Target, a large polyvalent protein associated domain-containing protein from Anaerococcus (possibly one domain of it): MTTLTTNYPYNNIVGKNYDKNLTTKEISKEVKKQAKKLYPEIKISARSEYNAIWINIKVKEENEETKEIRNNIQKLLNSYNYDKGDAMTDYFDSNFYGFVKLELI

Starting binder, a nanobody, with both chains numbered sequentially as shown: QVQLQESGGGLVQAGGSLRLSCAASGRIFRILLMGWYRQAPGKERELVATIIINGYMEYADSVRGRFTIARDNAKNTVYLQMNSLNPEDTAVYYCNAYAKTSGGLFPDDYWGQGTQVTVSS

Here is the predicted structure of the unmutated complex.
Amino acid sequence: MTTLTTNYPYNNIVGKNYDKNLTTKEISKEVKKQAKKLYPEIKISARSEYNAIWINIKVKEENEETKEIRNNIQKLLNSYNYDKGDAMTDYFDSNFYGFVKLELI
Amino acid sequence: QVQLQESGGGLVQAGGSLRLSCAASGRIFRILLMGWYRQAPGKERELVATIIINGYMEYADSVRGRFTIARDNAKNTVYLQMNSLNPEDTAVYYCNAYAKTSGGLFPDDYWGQGTQVTVSS
Repeated sequence: MTTLTTNYPYNNIVGKNYDKNLTTKEISKEVKKQAKKLYPEIKISARSEYNAIWINIKVKEENEETKEIRNNIQKLLNSYNYDKGDAMTDYFDSNFYGFVKLELI
Repeated sequence: QVQLQESGGGLVQAGGSLRLSCAASGRIFRILLMGWYRQAPGKERELVATIIINGYMEYADSVRGRFTIARDNAKNTVYLQMNSLNPEDTAVYYCNAYAKTSGGLFPDDYWGQGTQVTVSS
């Protein structure tokens, strides 16, 4: 367990599921798997490239319910990451860049 | 809490060039990703190009080699240089930022209102 603070301009968060030995490919697969368990009917895709993870949730509309799903999956993805930064110096350090987005179909 | 303002759209003849700009303002802690999407009438909104805060860029296949994305992190501004335009590039172009606000718990998508790009044959 890590103690975290998020005070502007500083950010120092380590997610509870962070594991230095997990690759972005492994993380993206696991998050997709857990997200499908949480939301069995969602249409979700996950991919990784370099140090980025892209999770797209295909929805018919953007509303409070679909945004809540997006936010919960973003929280799950963030739990595998760390995020340290200083906005005043443009310093930025994280394990990966994770993007959970709604995709209108 | 985040506002995106596009500029640079317009009418251009095929083969021509345009440069789009988009500036983000508001209660911004960090903009992790900026990008451009487009939507032609009767079509789904599609990704054109994105750029992560670390400089990593991604392009749709249809624009690779013709369009160049760049960002100025100090100005929270993203640019799209569009060269060798053809009529299939006609669309409303939307600026997007995936950003965390000061005091926000999660990053969220913010969208501009769009700028029309029309390429005449």

Every structure and binding effect described here was computed, not measured in a laboratory.

## Round 1: Y56F

Y56 sat in CDR2, the nanobody's second binding loop. Its ring packed against the target's E49 and Y50, and it also hydrogen-bonded to E49. The change to phenylalanine removed only the hydroxyl group. Predicted affinity stayed about the same, so the starting design remained the current lead. F56 still packed on E49 and Y50 but had lost the hydrogen bond, which suggests that the ring mattered more here than the hydroxyl.

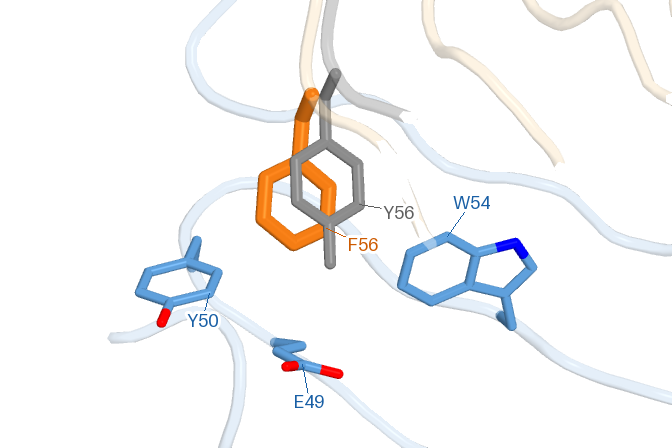
Close-up of Y56F near the target's E49, Y50 and W54, with the old side chain in gray, the new one in orange and the target's residues in blue. These views use one predicted model apiece and draw its polar contacts as dashes; the text follows the consensus of the predictions, so the two can differ.

## Round 2: L33V

L33, in CDR1, packed against two aromatic residues on the target's strands, W54 and F99. Valine is also nonpolar, but shorter. The modelled interaction became far weaker, and the current lead was kept. The variant had no reliably modelled placement, so there were no new contacts to compare. A likely reason is that valine was too small to fill the space leucine had occupied between the binder and those rings.

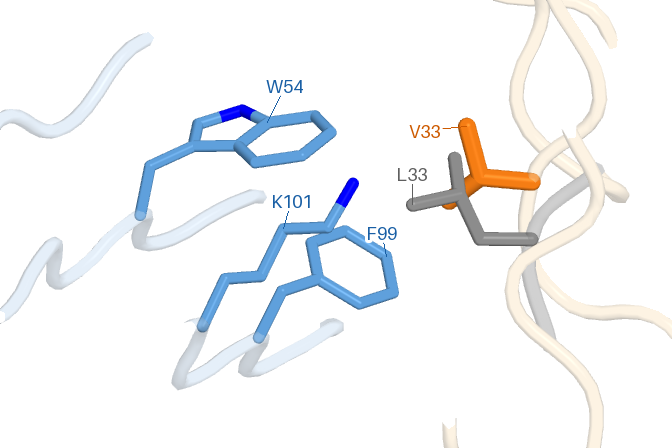
Close-up of L33V near the target's W54, F99 and K101.

## Round 3: F29L and L33T

Two CDR1 changes were made together. F29 had no steady contact with the target, while L33 packed on W54 and F99. By the score the pair was far inferior, and the current lead stayed in place. Again the model gave no dependable placement. Threonine is both shorter and more polar than leucine, a poor match for two aromatic rings, but the test could not separate its effect from that of F29L.

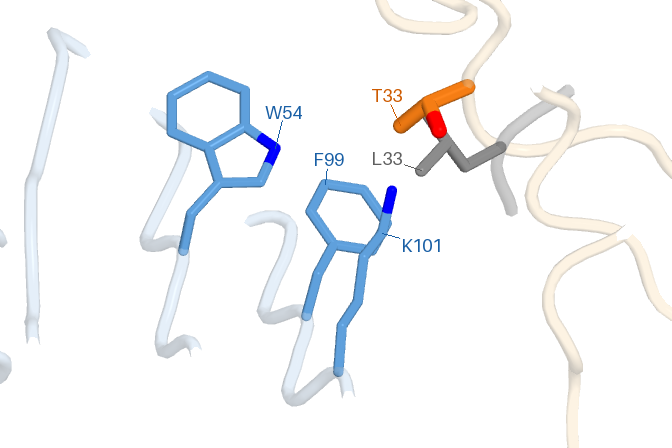
Close-up of L33T near the target's W54, F99 and K101.

## Round 4: R30Y

R30, also in CDR1, formed a salt bridge with the target's D83 and packed on F92. Tyrosine gave up the positive charge but brought an aromatic ring and a hydroxyl. The prediction was a near tie, so the change was not carried forward. Y30 hydrogen-bonded to D83 and still packed on F92. Nearby, F29 gained packing on A87 and N54 a hydrogen bond to Y50, while Y56 no longer packed on E49. Keeping a polar link to D83 probably offset the lost charge pairing.

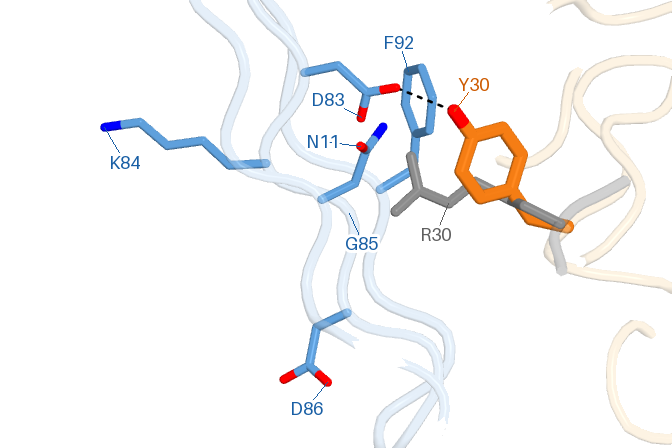
Close-up of R30Y near the target's N11, D83, K84, G85, D86 and F92.

## Round 5: Y98R

Y98 sat in CDR3, the longest of the binding loops. It packed on the target's F99 and hydrogen-bonded to Q74 on a neighboring helix. Arginine replaced the aromatic ring with a long, positively charged chain. This was expected to hurt binding badly, and the current lead was unchanged. No trustworthy placement emerged to show new contacts. The loss of an aromatic partner for F99 is a plausible cause.

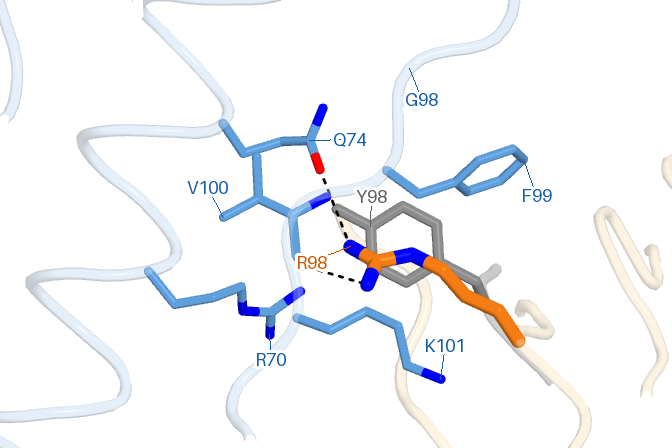
Close-up of Y98R near the target's R70, Q74, G98, F99, V100 and K101.

## Round 6: D109T

D109, near the end of CDR3, packed on the target's K101 and formed a salt bridge with it. Threonine is similar in size but uncharged. Predicted affinity fell sharply, and the change was dropped. The modelled placement was too uncertain to read contacts from. Still, threonine cannot supply the negative charge that had paired with K101, which probably accounts for much of the fall.

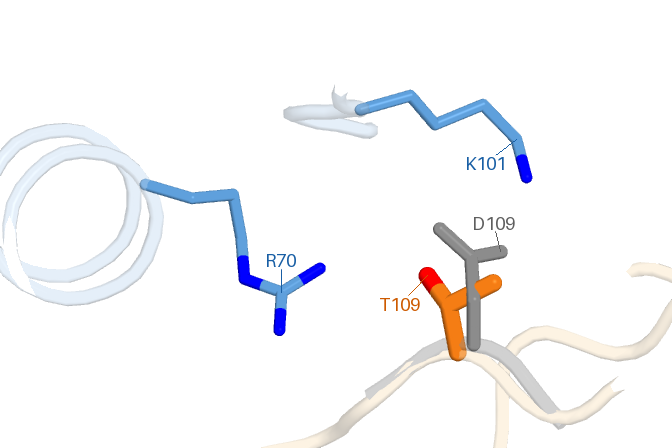
Close-up of D109T, laid onto the earlier design's pose, near the target's R70 and K101.

## Round 7: N54T and D108R

In CDR2, N54 packed on the target's Y97. In CDR3, D108 formed a salt bridge with R70. The two were changed together, and D108R reversed a charge. The pair was predicted to bind much more weakly, so neither change was kept. With no dependable placement, the contacts could not explain why. An arginine facing the target's R70 would be expected to repel it, but the share owed to N54T remained unknown.

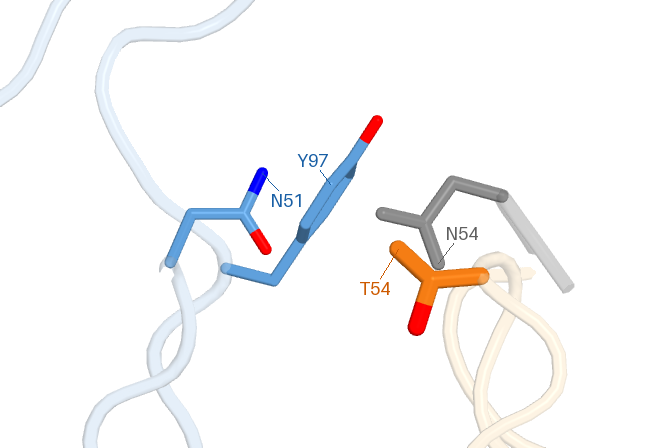
Close-up of N54T near the target's N51 and Y97.

## Round 8: D109E

This round returned to D109, which packed on K101 and paired with it by charge. Glutamate carries the same negative charge on a slightly longer side chain. The modelled interaction grew stronger, and D109E became part of the current lead. E109 kept the salt bridge, though not the packing. Y37, a framework residue outside the loops, now packed on K101 and hydrogen-bonded to it, and K100 formed a salt bridge with D83. Y98 lost its hydrogen bond to Q74. The extra length may have let the acid keep its partner while its neighbors settled better.

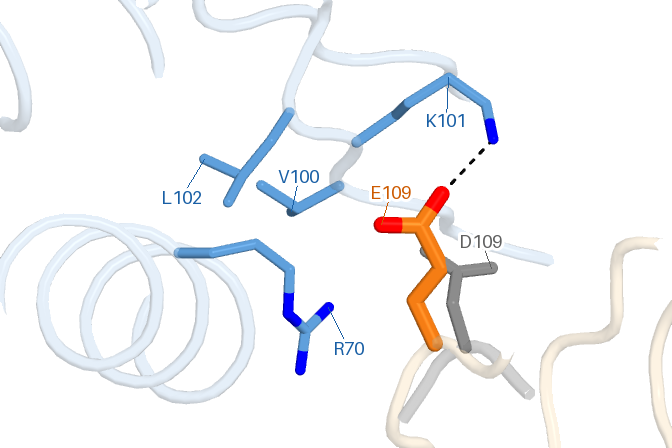
Close-up of D109E near the target's R70, V100, K101 and L102.

## Round 9: N96H

N96, in CDR3, hydrogen-bonded to the target's K101. Histidine is larger and has an aromatic ring. Predicted affinity was lower, and the current lead held. H96 made no steady contact with the target. The effects spread further: Y37 lost its hydrogen bond to K101, and F106 stopped packing on N78. The disturbance of Y37 may have mattered as much as anything lost at position 96 itself.

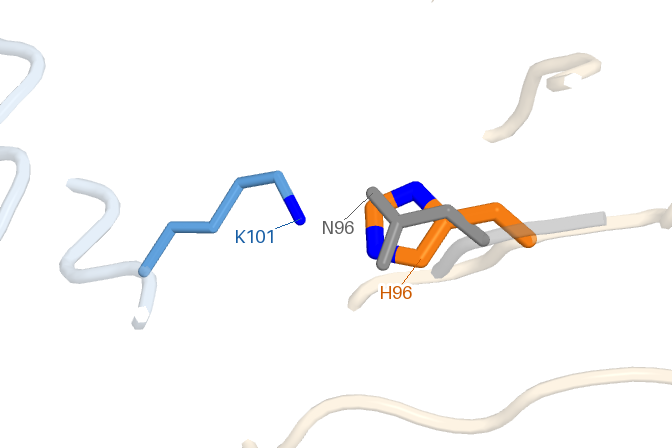
Close-up of N96H near the target's K101.

## Round 10: Y98V

In the current lead, Y98 packed on the target's F99, V100 and K101, and its side chain hydrogen-bonded to the backbone of V100. Valine is nonpolar but much smaller, with no ring. The change was inferior by the score and was not carried forward. V98 packed only on F99, and Y37 lost both its packing and its hydrogen bond to K101. Valine probably offered too little surface, and no aromatic face, to this part of the target.

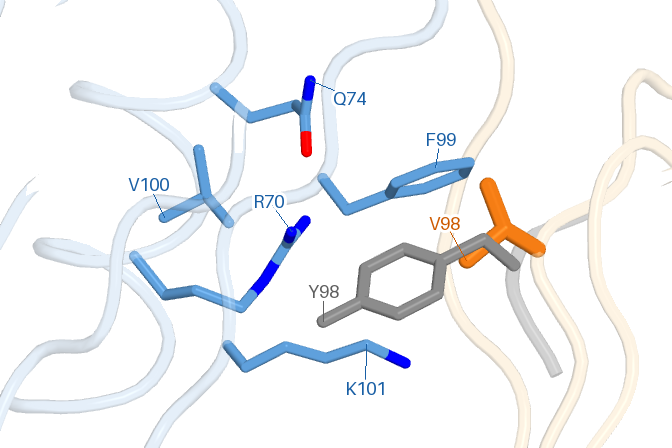
Close-up of Y98V near the target's R70, Q74, F99, V100 and K101.

## Round 11: I53T and N96S

I53, in CDR2, packed on the target's Y97, and N96 hydrogen-bonded to K101. Both were replaced by smaller or more polar residues. The pair was expected to hurt binding, and the current lead remained. T53 hydrogen-bonded to Y97 in place of the packing, and S96 had no steady contact. Y37 lost its hydrogen bond to K101, and R45 its salt bridge with E62. Trading a greasy contact with an aromatic ring for a polar one may have cost something, but the two changes were not separated.

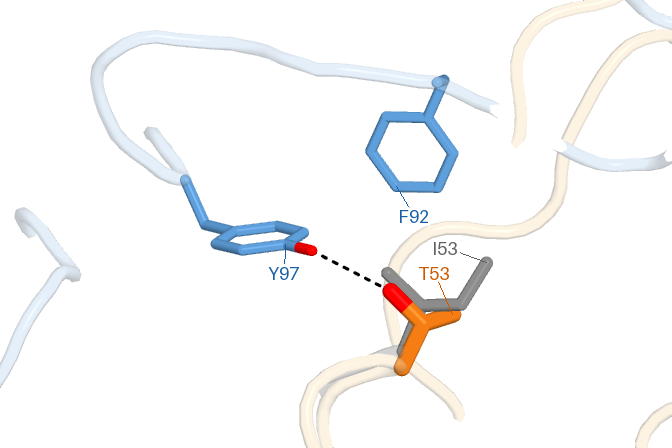
Close-up of I53T near the target's F92 and Y97.

## Round 12: P107N

P107, in CDR3, packed on the target's Q74, and its backbone hydrogen-bonded to R70. Asparagine replaced a rigid, nonpolar side chain with a polar one. Predicted affinity rose, and P107N joined the current lead. The side chain of N107 hydrogen-bonded to the backbone of G98. Nearby, L105 packed on Y82 and made a backbone hydrogen bond to N78, while F29 lost its packing on Y8. The likely gain was a side chain able to hydrogen-bond, which proline's cannot do.

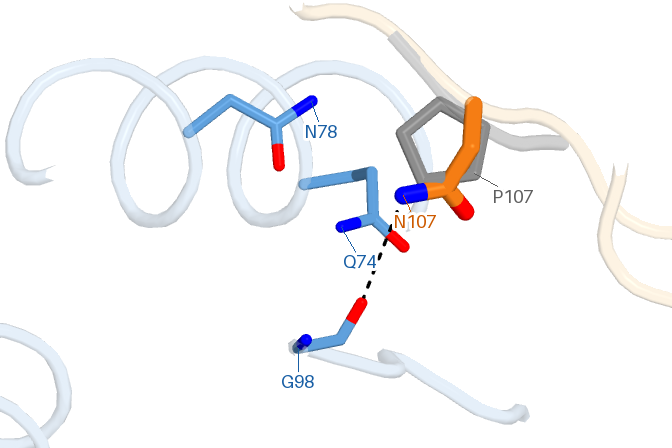
Close-up of P107N near the target's Q74, N78 and G98.

## Round 13: G103R

G103, in CDR3, made only faint contact with the target's I13. Arginine added a long, positively charged side chain. The score hardly moved, so glycine stayed in the current lead. Yet R103 formed a salt bridge with D83 and hydrogen bonds to the backbones of N11 and D83. Since D83 already had positive partners in the binder's R30 and K100, a third may have added little.

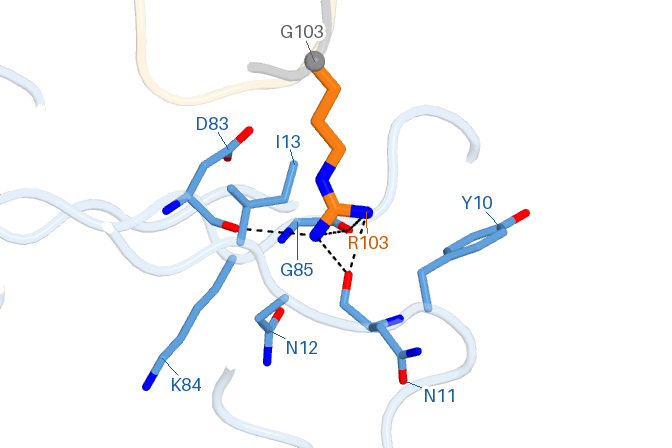
Close-up of G103R near the target's Y10, N11, N12, I13, D83, K84 and G85.

## Round 14: N96M and Y98H

N96 hydrogen-bonded to K101. Y98 packed on F99, V100 and K101, and hydrogen-bonded to K101 and to the backbone of V100. The two were changed together, to a flexible nonpolar residue and a smaller aromatic one. The pair was superior by the score, and both entered the current lead. M96 only grazed K101, and H98 packed on F99 alone. Elsewhere, L32 gained packing on F92, N107 on Q74 and E109 on R70. This added packing may explain the gain, but credit could not be divided between the changes.

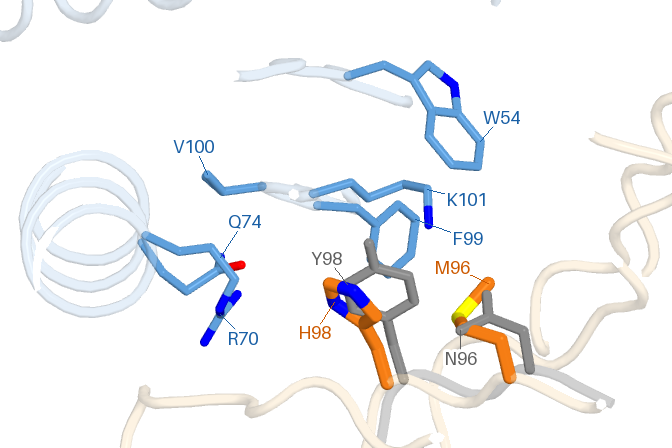
Close-up of Y98H and N96M near the target's W54, R70, Q74, F99, V100 and K101.

## Round 15: F29Y and L105N

F29 made slight contact with N11. L105 packed on I13, N78 and Y82, with a backbone hydrogen bond to N78. Both changes added polar groups. Together they weakened the modelled interaction, and the current lead was kept. Y29 gained packing on six target residues, among them D83 and F92, and hydrogen bonds to D83 and the backbone of G85. N105 kept its packing on I13 but lost it on N78 and Y82. R30 also lost its salt bridge with D83, L32 its packing on F92, and L33 its packing on W54. The new contacts may have come at the expense of these established ones.

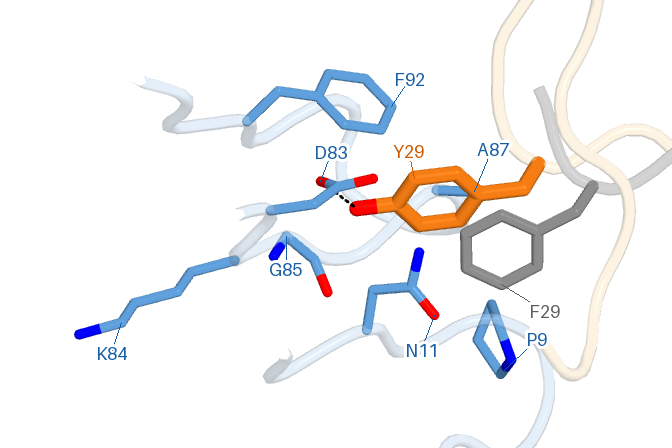
Close-up of F29Y near the target's P9, N11, D83, K84, G85, A87 and F92.

## Round 16: M96E

M96 barely met K101. Glutamate offered a negative charge to that lysine. Even so, predicted affinity fell, and methionine stayed. E96 did form a salt bridge with K101, and H98 packed on K101. Against that, L32 lost its packing on F92, L33 on W54 and Y37 on K101. With E109 already paired to K101, a second acid may not have repaid the lost packing.

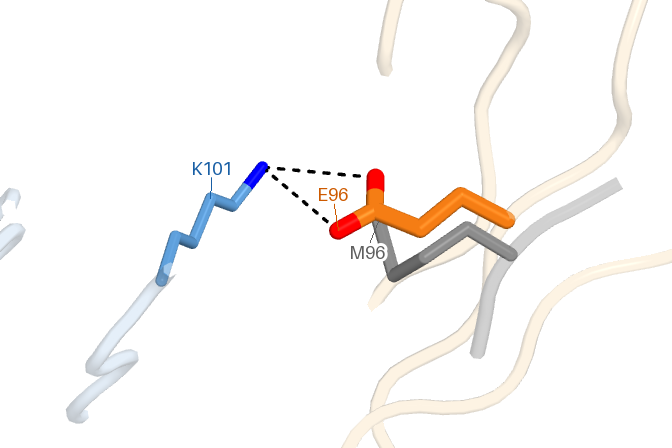
Close-up of M96E near the target's K101.

## Round 17: F29Y and G103R

F29 touched N11 lightly, and the backbone of G103 hydrogen-bonded to N11. The pair was expected to hurt, and the current lead stood. R103 formed a salt bridge with D83, packed on N11, D83 and G85, and hydrogen-bonded to the backbones of N11 and D83. Y29 only brushed D83. R30 lost its salt bridge with D83, and F106 its packing on N71. R103 may simply have displaced R30 as D83's partner. G103R alone had been neutral in an earlier lead, which casts some suspicion on F29Y without proving it.

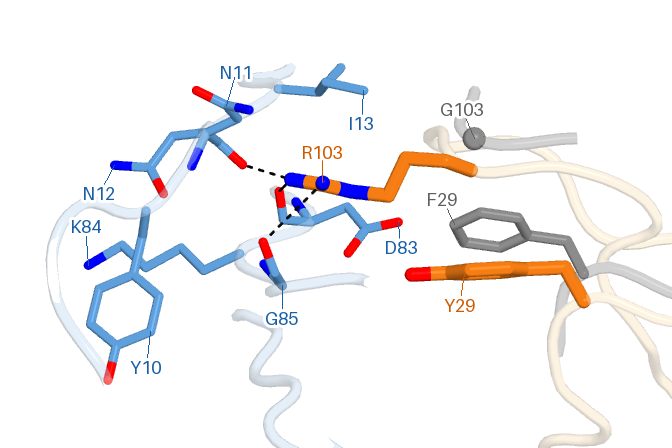
Close-up of G103R and F29Y near the target's Y10, N11, N12, I13, D83, K84 and G85.

## The final design

The best design was the lead from round 14, carrying D109E, P107N, N96M and Y98H. It was predicted to bind far more strongly than the start.

Final binder: QVQLQESGGGLVQAGGSLRLSCAASGRIFRILLMGWYRQAPGKERELVATIIINGYMEYADSVRGRFTIARDNAKNTVYLQMNSLNPEDTAVYYCMAHAKTSGGLFNDEYWGQGTQVTVSS

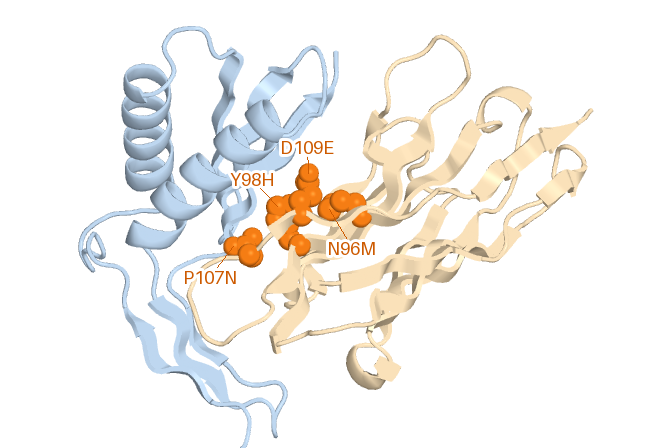
The whole final complex, with the target in pale blue, the binder in pale orange and the side chains that differ from the start as orange spheres.

## What this target wants from a binder

The predictions favor a leucine at 33, set against the target's W54 and F99. Both shorter replacements did far worse, although threonine was tested alongside F29L. Position 109 calls for an acid facing K101, with glutamate preferred to aspartate and uncharged threonine strongly disfavored.

At 98, an aromatic side chain suits F99, while arginine and valine both did worse. Histidine is in the best design, but it shares the credit with methionine at 96. There, histidine and glutamate lost ground, as did serine when paired with I53T, so a polar or charged partner for K101 does not appear to be what position 96 needs. At 107, asparagine's hydrogen-bonding side chain is favored over proline.

Some positions tolerate change. Tyrosine could stand in for arginine at 30, near D83 and F92, and phenylalanine for tyrosine at 56. Other advice is less certain because changes came in pairs: keep the acid at 108 facing R70, and the nonpolar residues at 29, 53 and 105.

What to avoid, on these predictions, is shrinking the nonpolar contacts, removing the acid opposite K101, or adding charge merely to gain a contact. G103R and M96E both formed new salt bridges, yet neither improved the predicted binding.